# Designing a minibinder against the phosphocarrier protein HPr

## The target and its site

The target is HPr, the phosphocarrier protein, here from Eubacteriales; the sequence may be one domain of it. HPr is a small protein that relays phosphate groups in the bacterial system for sugar uptake. The binder is a 71-residue helical minibinder.

Target sequence: MVSRCATVAHPQGLHMRPAQILVNAMGKYPCEVTILTEGRQINGKSILSVLSACIRQGSEIEIRCSGEEEQAALEEAAALI

Starting design: SRRARFRRLAERVADRLIREGEIDLEAIRRNEAAFTERQMQRALRYFGDRDPEEQMEFQSIFAQVVEERLQ

Structure prediction before any mutation:
Amino acid sequence: MVSRCATVAHPQGLHMRPAQILVNAMGKYPCEVTILTEGRQINGKSILSVLSACIRQGSEIEIRCSGEEEQAALEEAAALI
Amino acid sequence: SRRARFRRLAERVADRLIREGEIDLEAIRRNEAAFTERQMQRALRYFGDRDPEEQMEFQSIFAQVVEERLQ
């Protein structure tokens, strides 16, 4: 398991378009991808879970990847925030 | 309240889109489809042209409603 903290840079947060890009990218990896924010654990491979969290610009999140290809998934997820 | 009004609209729109077949809950449950940007854009057309913060809030509430319908 690897993790990294990141600050959401998208001007309108992880709204539908950047959320979809992130979720699609994470779907290519076999590892589990979890986003932690404000005490919630969000499935980073579920577009509905990501949107439900209402992650705004400037939010601090932790991206946690666990399993095969976990480091590559983490690096790509962090780049897409 | 604003959240309550958005919630009521999100519920009506979600139920309409499910009834019309635009959102196929069974396919999503079976991992045969995923919720899409097109479906959210359809929902946002009922919400209207609002400021970005309100659109973000509605998107979140709409996603929550769809998740509840999946259970």
């Amino acid at each position: 398991m690897v993790s990294r903290c990141a600050t959401v840079a998208h001007p309108q947060g992880l709204h539908m378009r950047p959320a979809q890009i992130l979720v699609n990218a994470m779907g290519k990896y076999p590892c589990e991808v979890t986003i932690l924010t404000e005490g919630r654990q969000i499935n980073g491979k579920s577009i509905l879970s990501v949107l439900s969290a209402c992650i705004r610009q400037g939010s601090e999140i932790e991206i946690r990847c666990s399993g095969e290809e976990e480091q590559a998934a983490l690096e790509e997820a962090a780049a897409l925030i | 309240s604003r959240r309550a009004r958005f919630r009521r609209l999100a519920e009506r729109v979600a139920d309409r889109l499910i009834r019309e077949g635009e959102i196929d809950l069974e396919a999503i449950r079976r991992n045969e489809a995923a919720f899409t940007e097109r479906q959210m854009q359809r929902a946002l057309r009922y919400f209207g042209d609002r400021d970005p913060e309100e659109q973000m809030e509605f998107q979140s509430i709409f996603a929550q409603v769809v998740e509840e319908r999946l259970q």

Every structure and every binding effect described here was computed, not measured, and any of them could be mistaken.

The modelled site on the target is a greasy patch with a polar, positively charged rim. Met16, Arg17 and Gln20 lie on one helix, and Ile47, Leu48, Ser49, Leu51, Ser52 and Ala53 on another. Loops supply Gln12, Leu14, His15, Ser46, Cys54, Ile55 and Arg56.

The binder covers this patch mostly with its fourth helix. In the starting model, binder Ala63, Val66 and Glu67 met target Leu48, while Ser60 and Gln64 hydrogen-bonded to the backbone of target Ser52. Binder Gln59 did the same at target Met16, and Met56 lay against His15 and Cys54. Binder Glu53 formed a salt bridge with target Arg56. Phe35, in a loop, and Glu37 and Met40, on the third helix, completed the contact.

## Met40Phe

Met40Phe, on the binder's third helix, was predicted to impair binding, so the parent sequence stayed as it was. Met40 had rested against target Met16. Phe40 kept that contact and added target Leu51, while binder Glu67 lost its hydrogen bond to the Ser49 side chain. The contacts don't settle the matter, though a stiff, bulky ring may have fitted less easily than a flexible methionine.

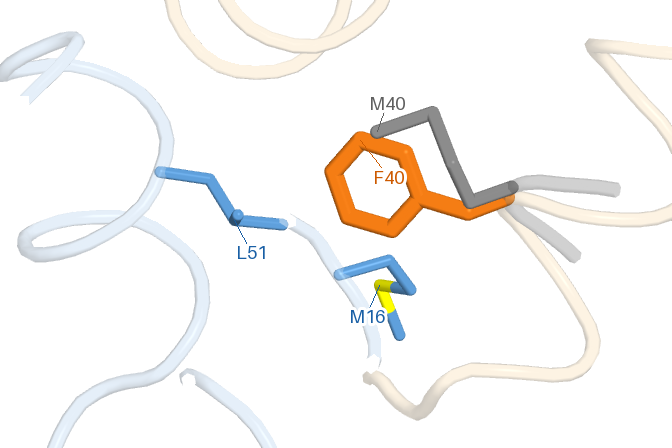
Met40Phe in close-up, with the old side chain in gray, the new one in orange and target residues Met16 and Leu51 in blue. The close-ups each come from a single predicted structure, whose polar contacts are dashed; the discussion ignores those that don't recur across predictions.

## Ser60Ile + Leu70Trp

This design paired Ser60Ile with Leu70Trp, both on the fourth helix, and was computed to be strongly unfavorable. The parent sequence was kept. Ser60 had hydrogen-bonded to the backbone of target Ser52 and touched Cys54; Leu70 had only grazed Leu48. No reliable pose emerged, so the new contacts can't be read. Isoleucine can't make serine's side-chain hydrogen bond, which may have contributed, but the two edits weren't separated.

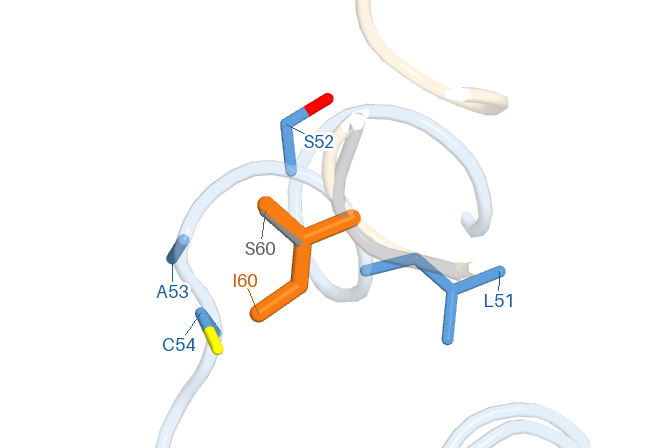
Ser60Ile in close-up, the variant laid onto the earlier design's pose, near target residues Leu51, Ser52, Ala53 and Cys54.

## Glu37Arg + Leu70Lys

Glu37Arg on the third helix, together with Leu70Lys near the end of the fourth, brought a predicted loss, and neither edit was carried forward. Arg37 still lay against target Met16 and also reached Gln20, but it sat close to target Arg17. Two positive charges side by side probably repelled each other. Lys70 made no lasting contact, and binder Glu67 lost its contacts with Leu48, Ser49 and Ser52, so the loss can't be pinned on one edit.

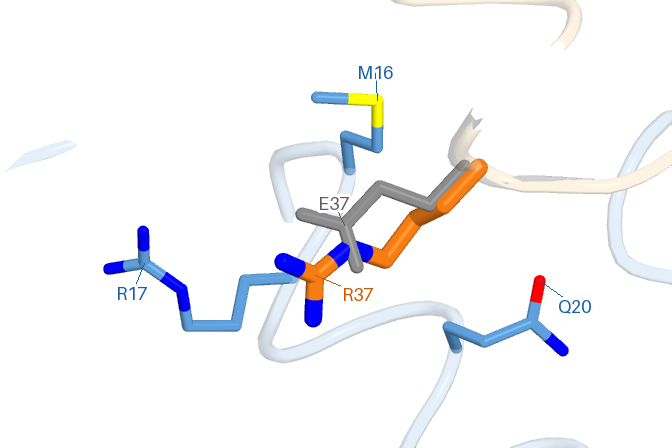
Glu37Arg in close-up, beside target residues Met16, Arg17 and Gln20.

## Met56Phe + Ser60Glu

With Met56Phe and Ser60Glu, one helical turn apart on the fourth helix, binding was predicted to be greatly impaired. The parent sequence remained unchanged. Met56 had covered target His15 and Cys54, and Ser60 had bonded to the Ser52 backbone beside Cys54. The model gave no dependable arrangement for the new side chains. Both are larger than those they replaced, and glutamate adds a charge, so crowding is a plausible cause; the share of each edit is unknown.

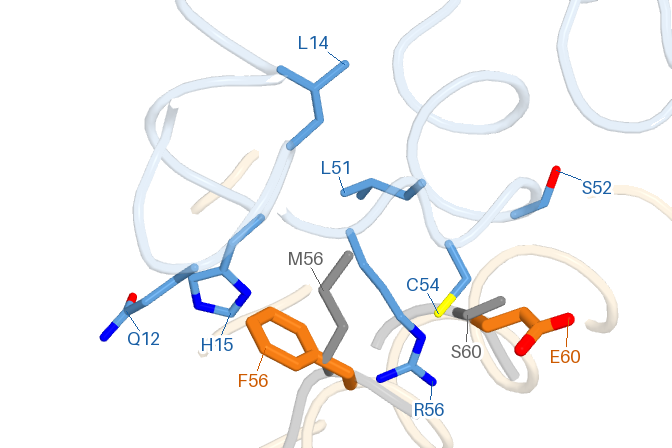
Met56Phe and Ser60Glu in close-up, with target residues Gln12, Leu14, His15, Leu51, Ser52, Cys54 and Arg56.

## Ser60Asn + Ala63Ile

Ser60Asn plus Ala63Ile, again on the fourth helix, gave a large predicted loss, and the parent sequence carried on. Ala63 had nestled against target Leu48, Leu51 and Ser52, with Ser60 next to it at Ser52 and Cys54. No trustworthy pose was obtained. Asparagine is polar like serine, but both new side chains are bigger, and a close-packed surface may have had no room for them. Which edit mattered more was left open.

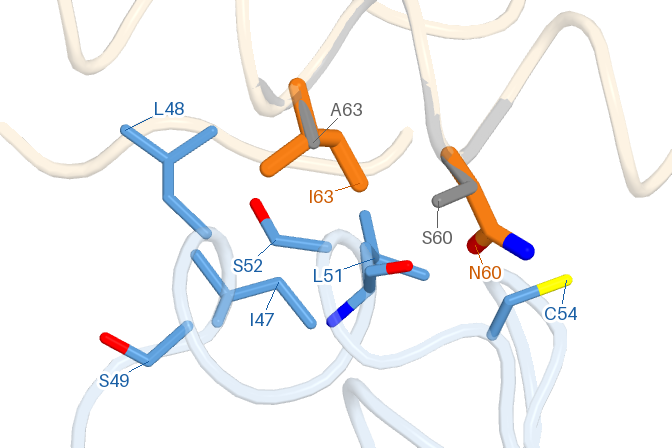
Ala63Ile and Ser60Asn in close-up, the variant laid onto the earlier design's pose, with target residues Ile47, Leu48, Ser49, Leu51, Ser52 and Cys54.

## Phe35Val + Gln59Leu

Phe35Val, in the loop before the third helix, and Gln59Leu, on the fourth helix, were together computed to be far less favorable than the parent sequence, which was retained. Phe35 had covered target Ile47 and Leu48, and Gln59 had hydrogen-bonded to the backbone of Met16. The variant's pose was too uncertain to interpret. Valine offers less greasy surface than phenylalanine, and leucine can't replace glutamine's hydrogen bond; either change could have hurt.

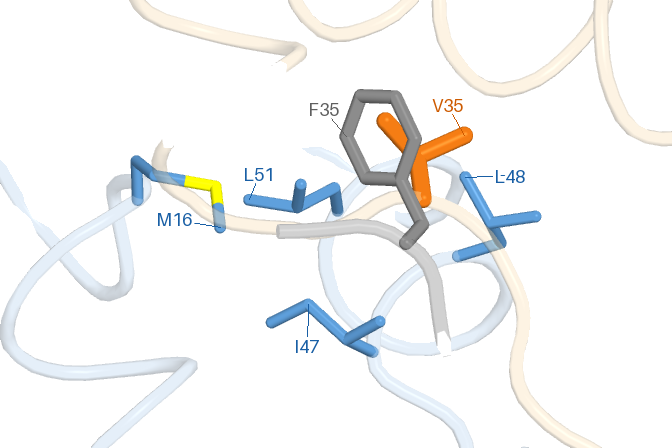
Phe35Val in close-up, the variant laid onto the earlier design's pose, near target residues Met16, Ile47, Leu48 and Leu51.

## Glu53Gln + Met56Ile

The pair Glu53Gln and Met56Ile, at the start of the fourth helix, was predicted to impair binding, leaving the parent sequence in place. Glu53 had formed a salt bridge with target Arg56; the neutral Gln53 held no steady contact. Ile56 stayed on His15 but exchanged Cys54 for Gln12. Losing a charge pair and shifting a greasy contact could each have weakened the predicted binding, and this design doesn't tell them apart.

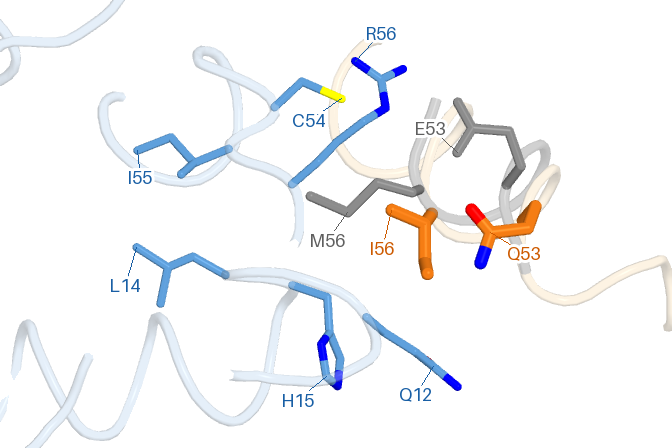
Met56Ile and Glu53Gln in close-up, with target residues Gln12, Leu14, His15, Cys54, Ile55 and Arg56.

## Glu53Gln + Ala63Met

Glu53Gln appeared again, this time with Ala63Met, and the predicted loss was large. The parent sequence was not altered. Glu53 had paired with target Arg56, while Ala63 had sat against Leu48, Leu51 and Ser52. Once more the model offered no pose worth reading. Methionine is much longer than alanine, so crowding at position 63 is a reasonable suspicion, though not one this pair of edits can prove.

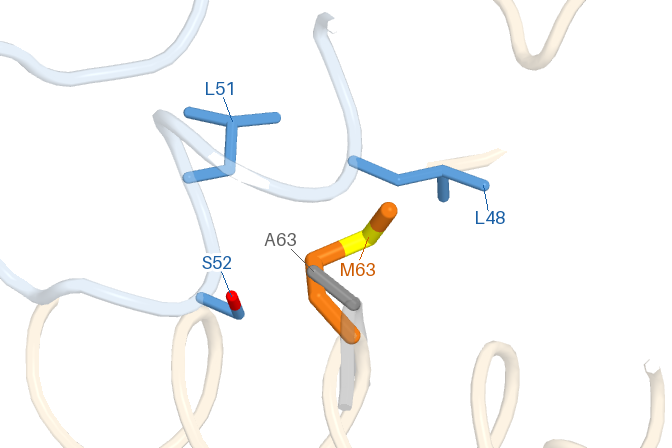
Ala63Met in close-up, with target residues Leu48, Leu51 and Ser52.

## Ser60His

Ser60His, a single edit in the middle of the fourth helix, was computed to be unfavorable, and serine stayed in the parent sequence. His60 still touched target Cys54 and still made a backbone hydrogen bond, now to Leu51 instead of Ser52. Nearby, binder Met56 left Cys54 and moved onto Gln12. The larger ring probably disturbed its surroundings: here a hydrogen bond alone was not enough to preserve the predicted binding.

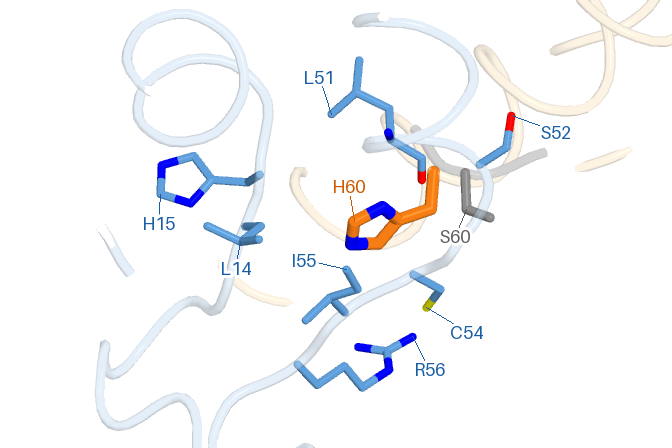
Ser60His in close-up, with target residues Leu14, His15, Leu51, Ser52, Cys54, Ile55 and Arg56.

## Glu67Leu

Glu67Leu, toward the end of the fourth helix, was predicted to improve binding, and Leu67 became part of the parent sequence. Glu67 had touched target Leu48 and hydrogen-bonded with Ser49 and Ser52. Leu67 gave up those bonds and kept the contact with Leu48. A greasy side chain probably suits that leucine better than a charged one. In the same model, binder Glu32 gained hydrogen bonds to the side chain of Ser46 and the backbone of Ile47.

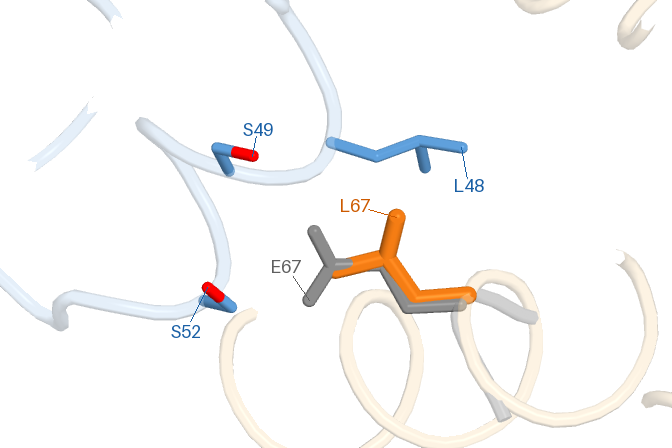
Glu67Leu in close-up, with target residues Leu48, Ser49 and Ser52.

## Glu57Gln

Glu57Gln, on the fourth helix, left predicted binding about the same, and the edit was not kept. Glu57 had only brushed target Cys54, and Gln57 did likewise. Removing a charge from a side chain with so little contact would be expected to matter little.

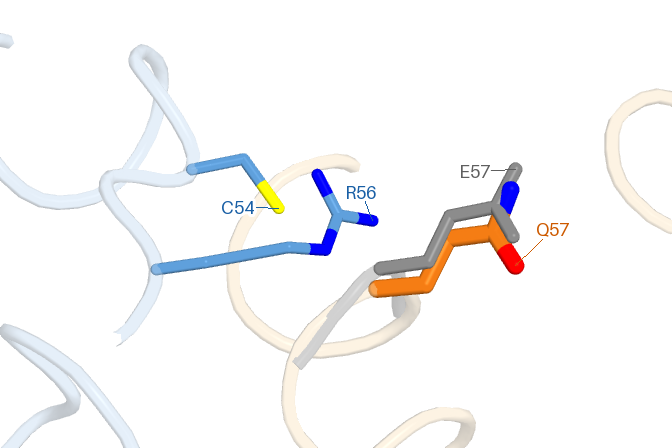
Glu57Gln in close-up, with target residues Cys54 and Arg56.

## Glu53Thr + Val66His

Glu53Thr and Val66His, at opposite ends of the fourth helix's contact area, were computed to be neutral together, so neither entered the parent sequence. Thr53 lost the salt bridge with target Arg56 and kept only a faint touch. His66 stayed against Leu48, as Val66 had. Binder Gln64 lost its contacts with Ser52, while Ser60 gained a hydrogen bond to the Leu51 backbone. The near-zero result may hide a small gain and a small loss that cancelled.

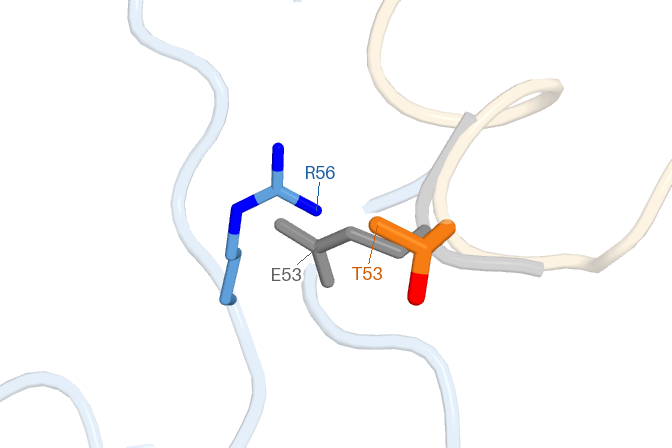
Glu53Thr in close-up, beside target residue Arg56.

## Ala33Ser

Ala33Ser, in the loop before the third helix, made no clear predicted difference, and alanine was retained. Neither residue had a steady contact with the target. The model did show binder Ser60 gaining a hydrogen bond to the Leu51 backbone, but no predicted benefit came with it. A small change away from the interface would be expected to have little direct effect.

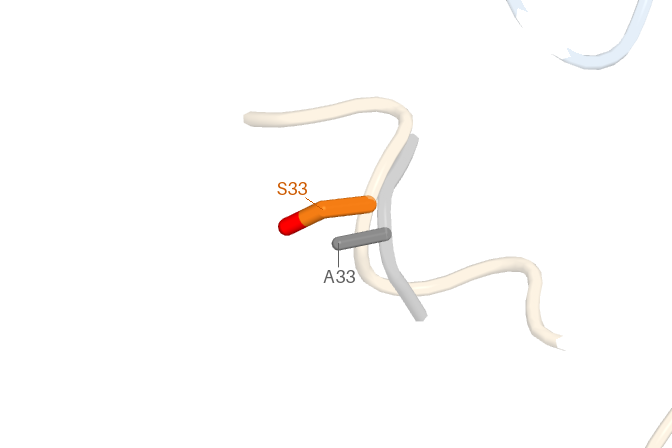
Ala33Ser in close-up, with no target residue near enough to be drawn.

## Glu53Ile

Glu53Ile was predicted to bind about as well as the parent sequence, which kept its glutamate. Glu53 had packed against target Arg56 and formed a salt bridge with it; Ile53 barely met that residue. As a single edit, this is the clearest evidence on the position: the salt bridge appears to add little to predicted binding, perhaps because it lies at the polar rim.

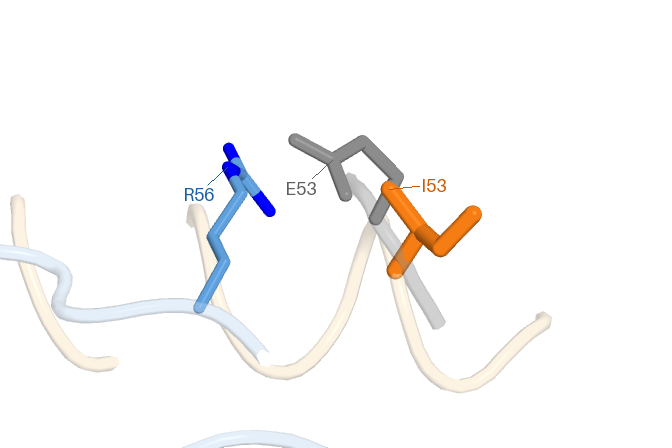
Glu53Ile in close-up, beside target residue Arg56.

## Glu37Ser + Leu70Ile

Glu37Ser combined with Leu70Ile produced a predicted loss, and both edits were dropped. Ser37 still touched target Met16, but the negative charge near target Arg17 was gone, which may have cost something. Ile70 had no steady contact, where Leu70 had only skimmed Leu48. Elsewhere, binder Glu53 no longer packed against Arg56, and Met56 came away from Leu14. The two edits can't be judged separately.

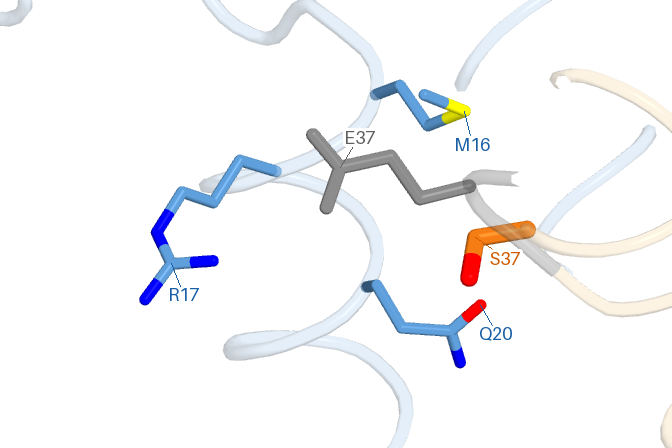
Glu37Ser in close-up, with target residues Met16, Arg17 and Gln20.

## Asp49Ser + Met56Leu

Asp49Ser, in the loop before the fourth helix, and Met56Leu, on that helix, were together predicted to improve binding. Both were carried forward. Position 49 had no steady target contact before or after. Met56 had touched target Leu14, His15, Cys54 and Ile55; Leu56 kept His15 and Cys54 and added Arg56. Leucine preserves the greasy character needed there, but its share of the gain wasn't isolated. The model also showed a new salt bridge from binder Glu37 to target Arg17, and a hydrogen bond from Ser60 to the Leu51 backbone.

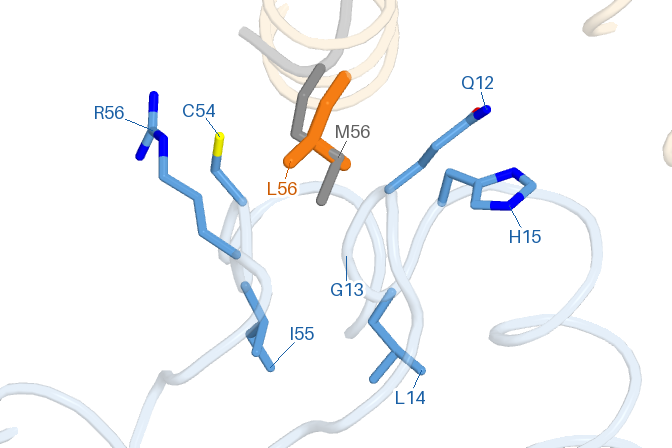
Met56Leu in close-up, with target residues Gln12, Gly13, Leu14, His15, Cys54, Ile55 and Arg56.

## Glu37Lys

Glu37Lys, alone on the third helix, was computed to be highly unfavorable, and the parent sequence kept Glu37. Lys37 still lay against target Met16, but the salt bridge with target Arg17 disappeared. Putting a positive charge where a negative one had faced an arginine is the likely reason. Binder Phe35 also shifted, from Met16 toward Ile47.

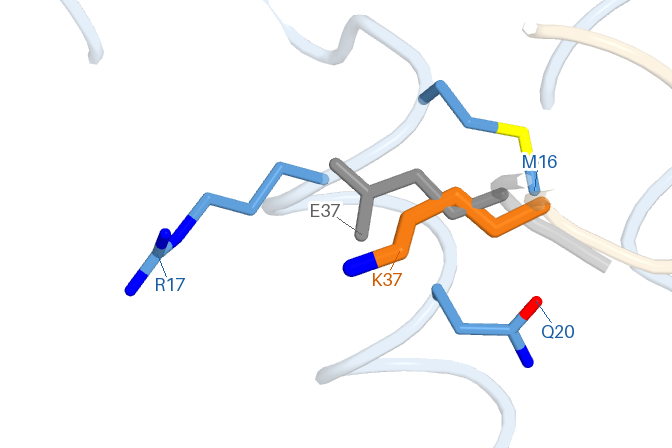
Glu37Lys in close-up, with target residues Met16, Arg17 and Gln20.

## Glu32Ser + Glu37Gln

Glu32Ser, in the loop, and Glu37Gln, on the third helix, were together predicted to impair binding severely, so neither was adopted. Glu32 had bonded to target Ser46 and to the backbone of Ile47 and Leu48; Ser32 bonded to Ser49 instead. Gln37 lost both Met16 and the salt bridge with Arg17, only grazing Asn24. The whole binder sat differently on the target, so the contacts can't be compared one for one. Loss of two negative charges may have helped to unsettle the pose.

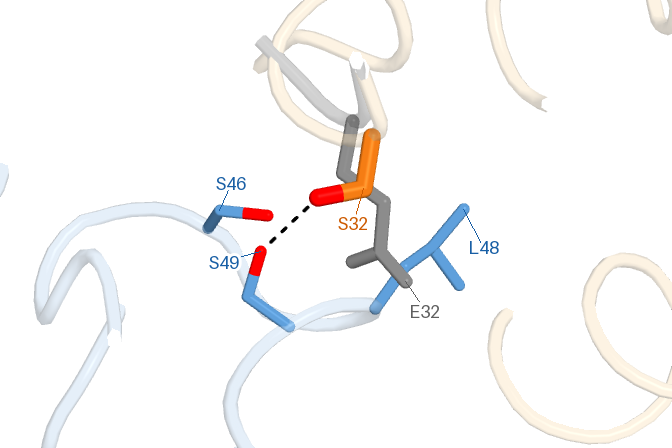
Glu32Ser in close-up, the old binder laid onto the new pose, with target residues Ser46, Leu48 and Ser49.

## Glu32Gln + Phe35Met

Glu32Gln and Phe35Met, both in the loop before the third helix, left predicted binding essentially unchanged, and the parent sequence stood. Gln32 lost all of Glu32's steady contacts with Ser46, Ile47 and Leu48. Met35 held on to Leu48 but not Met16. Methionine is also large and greasy, which may explain why it was tolerated. Glu32's many bonds seem to count for less than their number suggests, unless one edit masked the other.

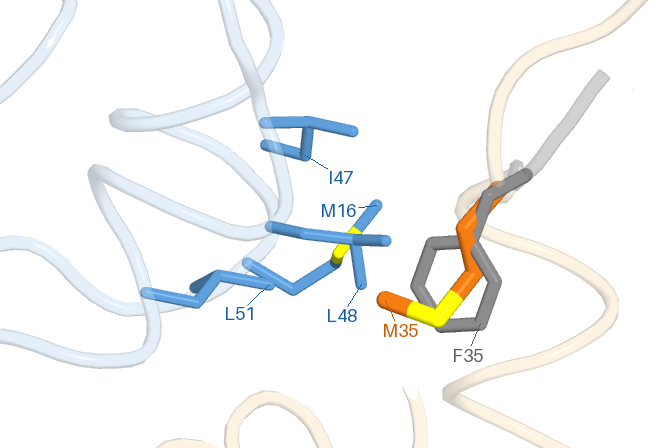
Phe35Met in close-up, with target residues Met16, Ile47, Leu48 and Leu51.

## The best design

The best design carried Glu67Leu, Asp49Ser and Met56Leu, and its predicted binding was far better than that of the starting design. The model of its interface was confident.

Final design: SRRARFRRLAERVADRLIREGEIDLEAIRRNEAAFTERQMQRALRYFGSRDPEEQLEFQSIFAQVVLERLQ

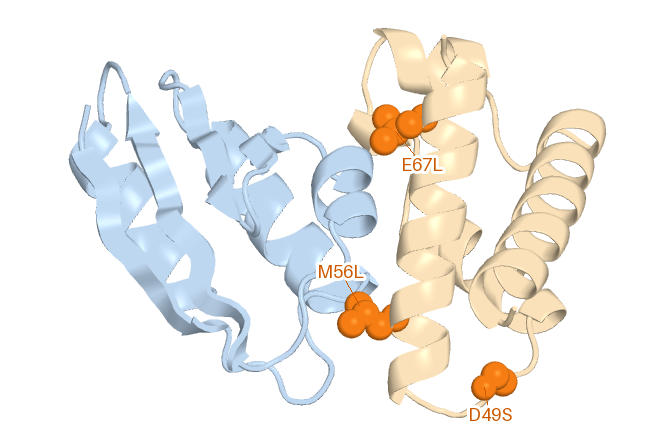
The whole final complex, with the target in pale blue, the binder in pale orange and the side chains that differ from the start as orange spheres.

## What this target wants from a binder

The predictions favor a fourth helix that is greasy where it meets target Leu48, Leu51 and Cys54, and small where it comes closest. At binder position 67, leucine was preferred to glutamate, even at the cost of hydrogen bonds. At position 56, leucine appeared in a gain, while isoleucine and phenylalanine appeared in losses; every one of those edits had a partner, so the preference is likely, not proven.

Position 60 favors serine, which is small and can bond to the target's backbone. Histidine alone was predicted to be worse, and the designs with isoleucine, glutamate or asparagine fared worse still. Alanine looks best at position 63, since both larger replacements came with large predicted losses, though never alone.

On the third helix, the predictions favor glutamate at position 37, facing target Arg17. Every design that replaced it lost, and lysine did so as a single edit. Positive charge is the thing to avoid there. Methionine was preferred to phenylalanine at position 40. Position 35 seems to want a large greasy side chain: methionine was tolerated, while valine appeared in a poor pair.

Other places are more forgiving. Glu53 could become isoleucine with little predicted change, despite losing its salt bridge with target Arg56, and Glu57 and Ala33 also tolerated their edits. The evidence on Gln59, Val66 and Leu70 is tied up with other edits, so single edits there would teach the most.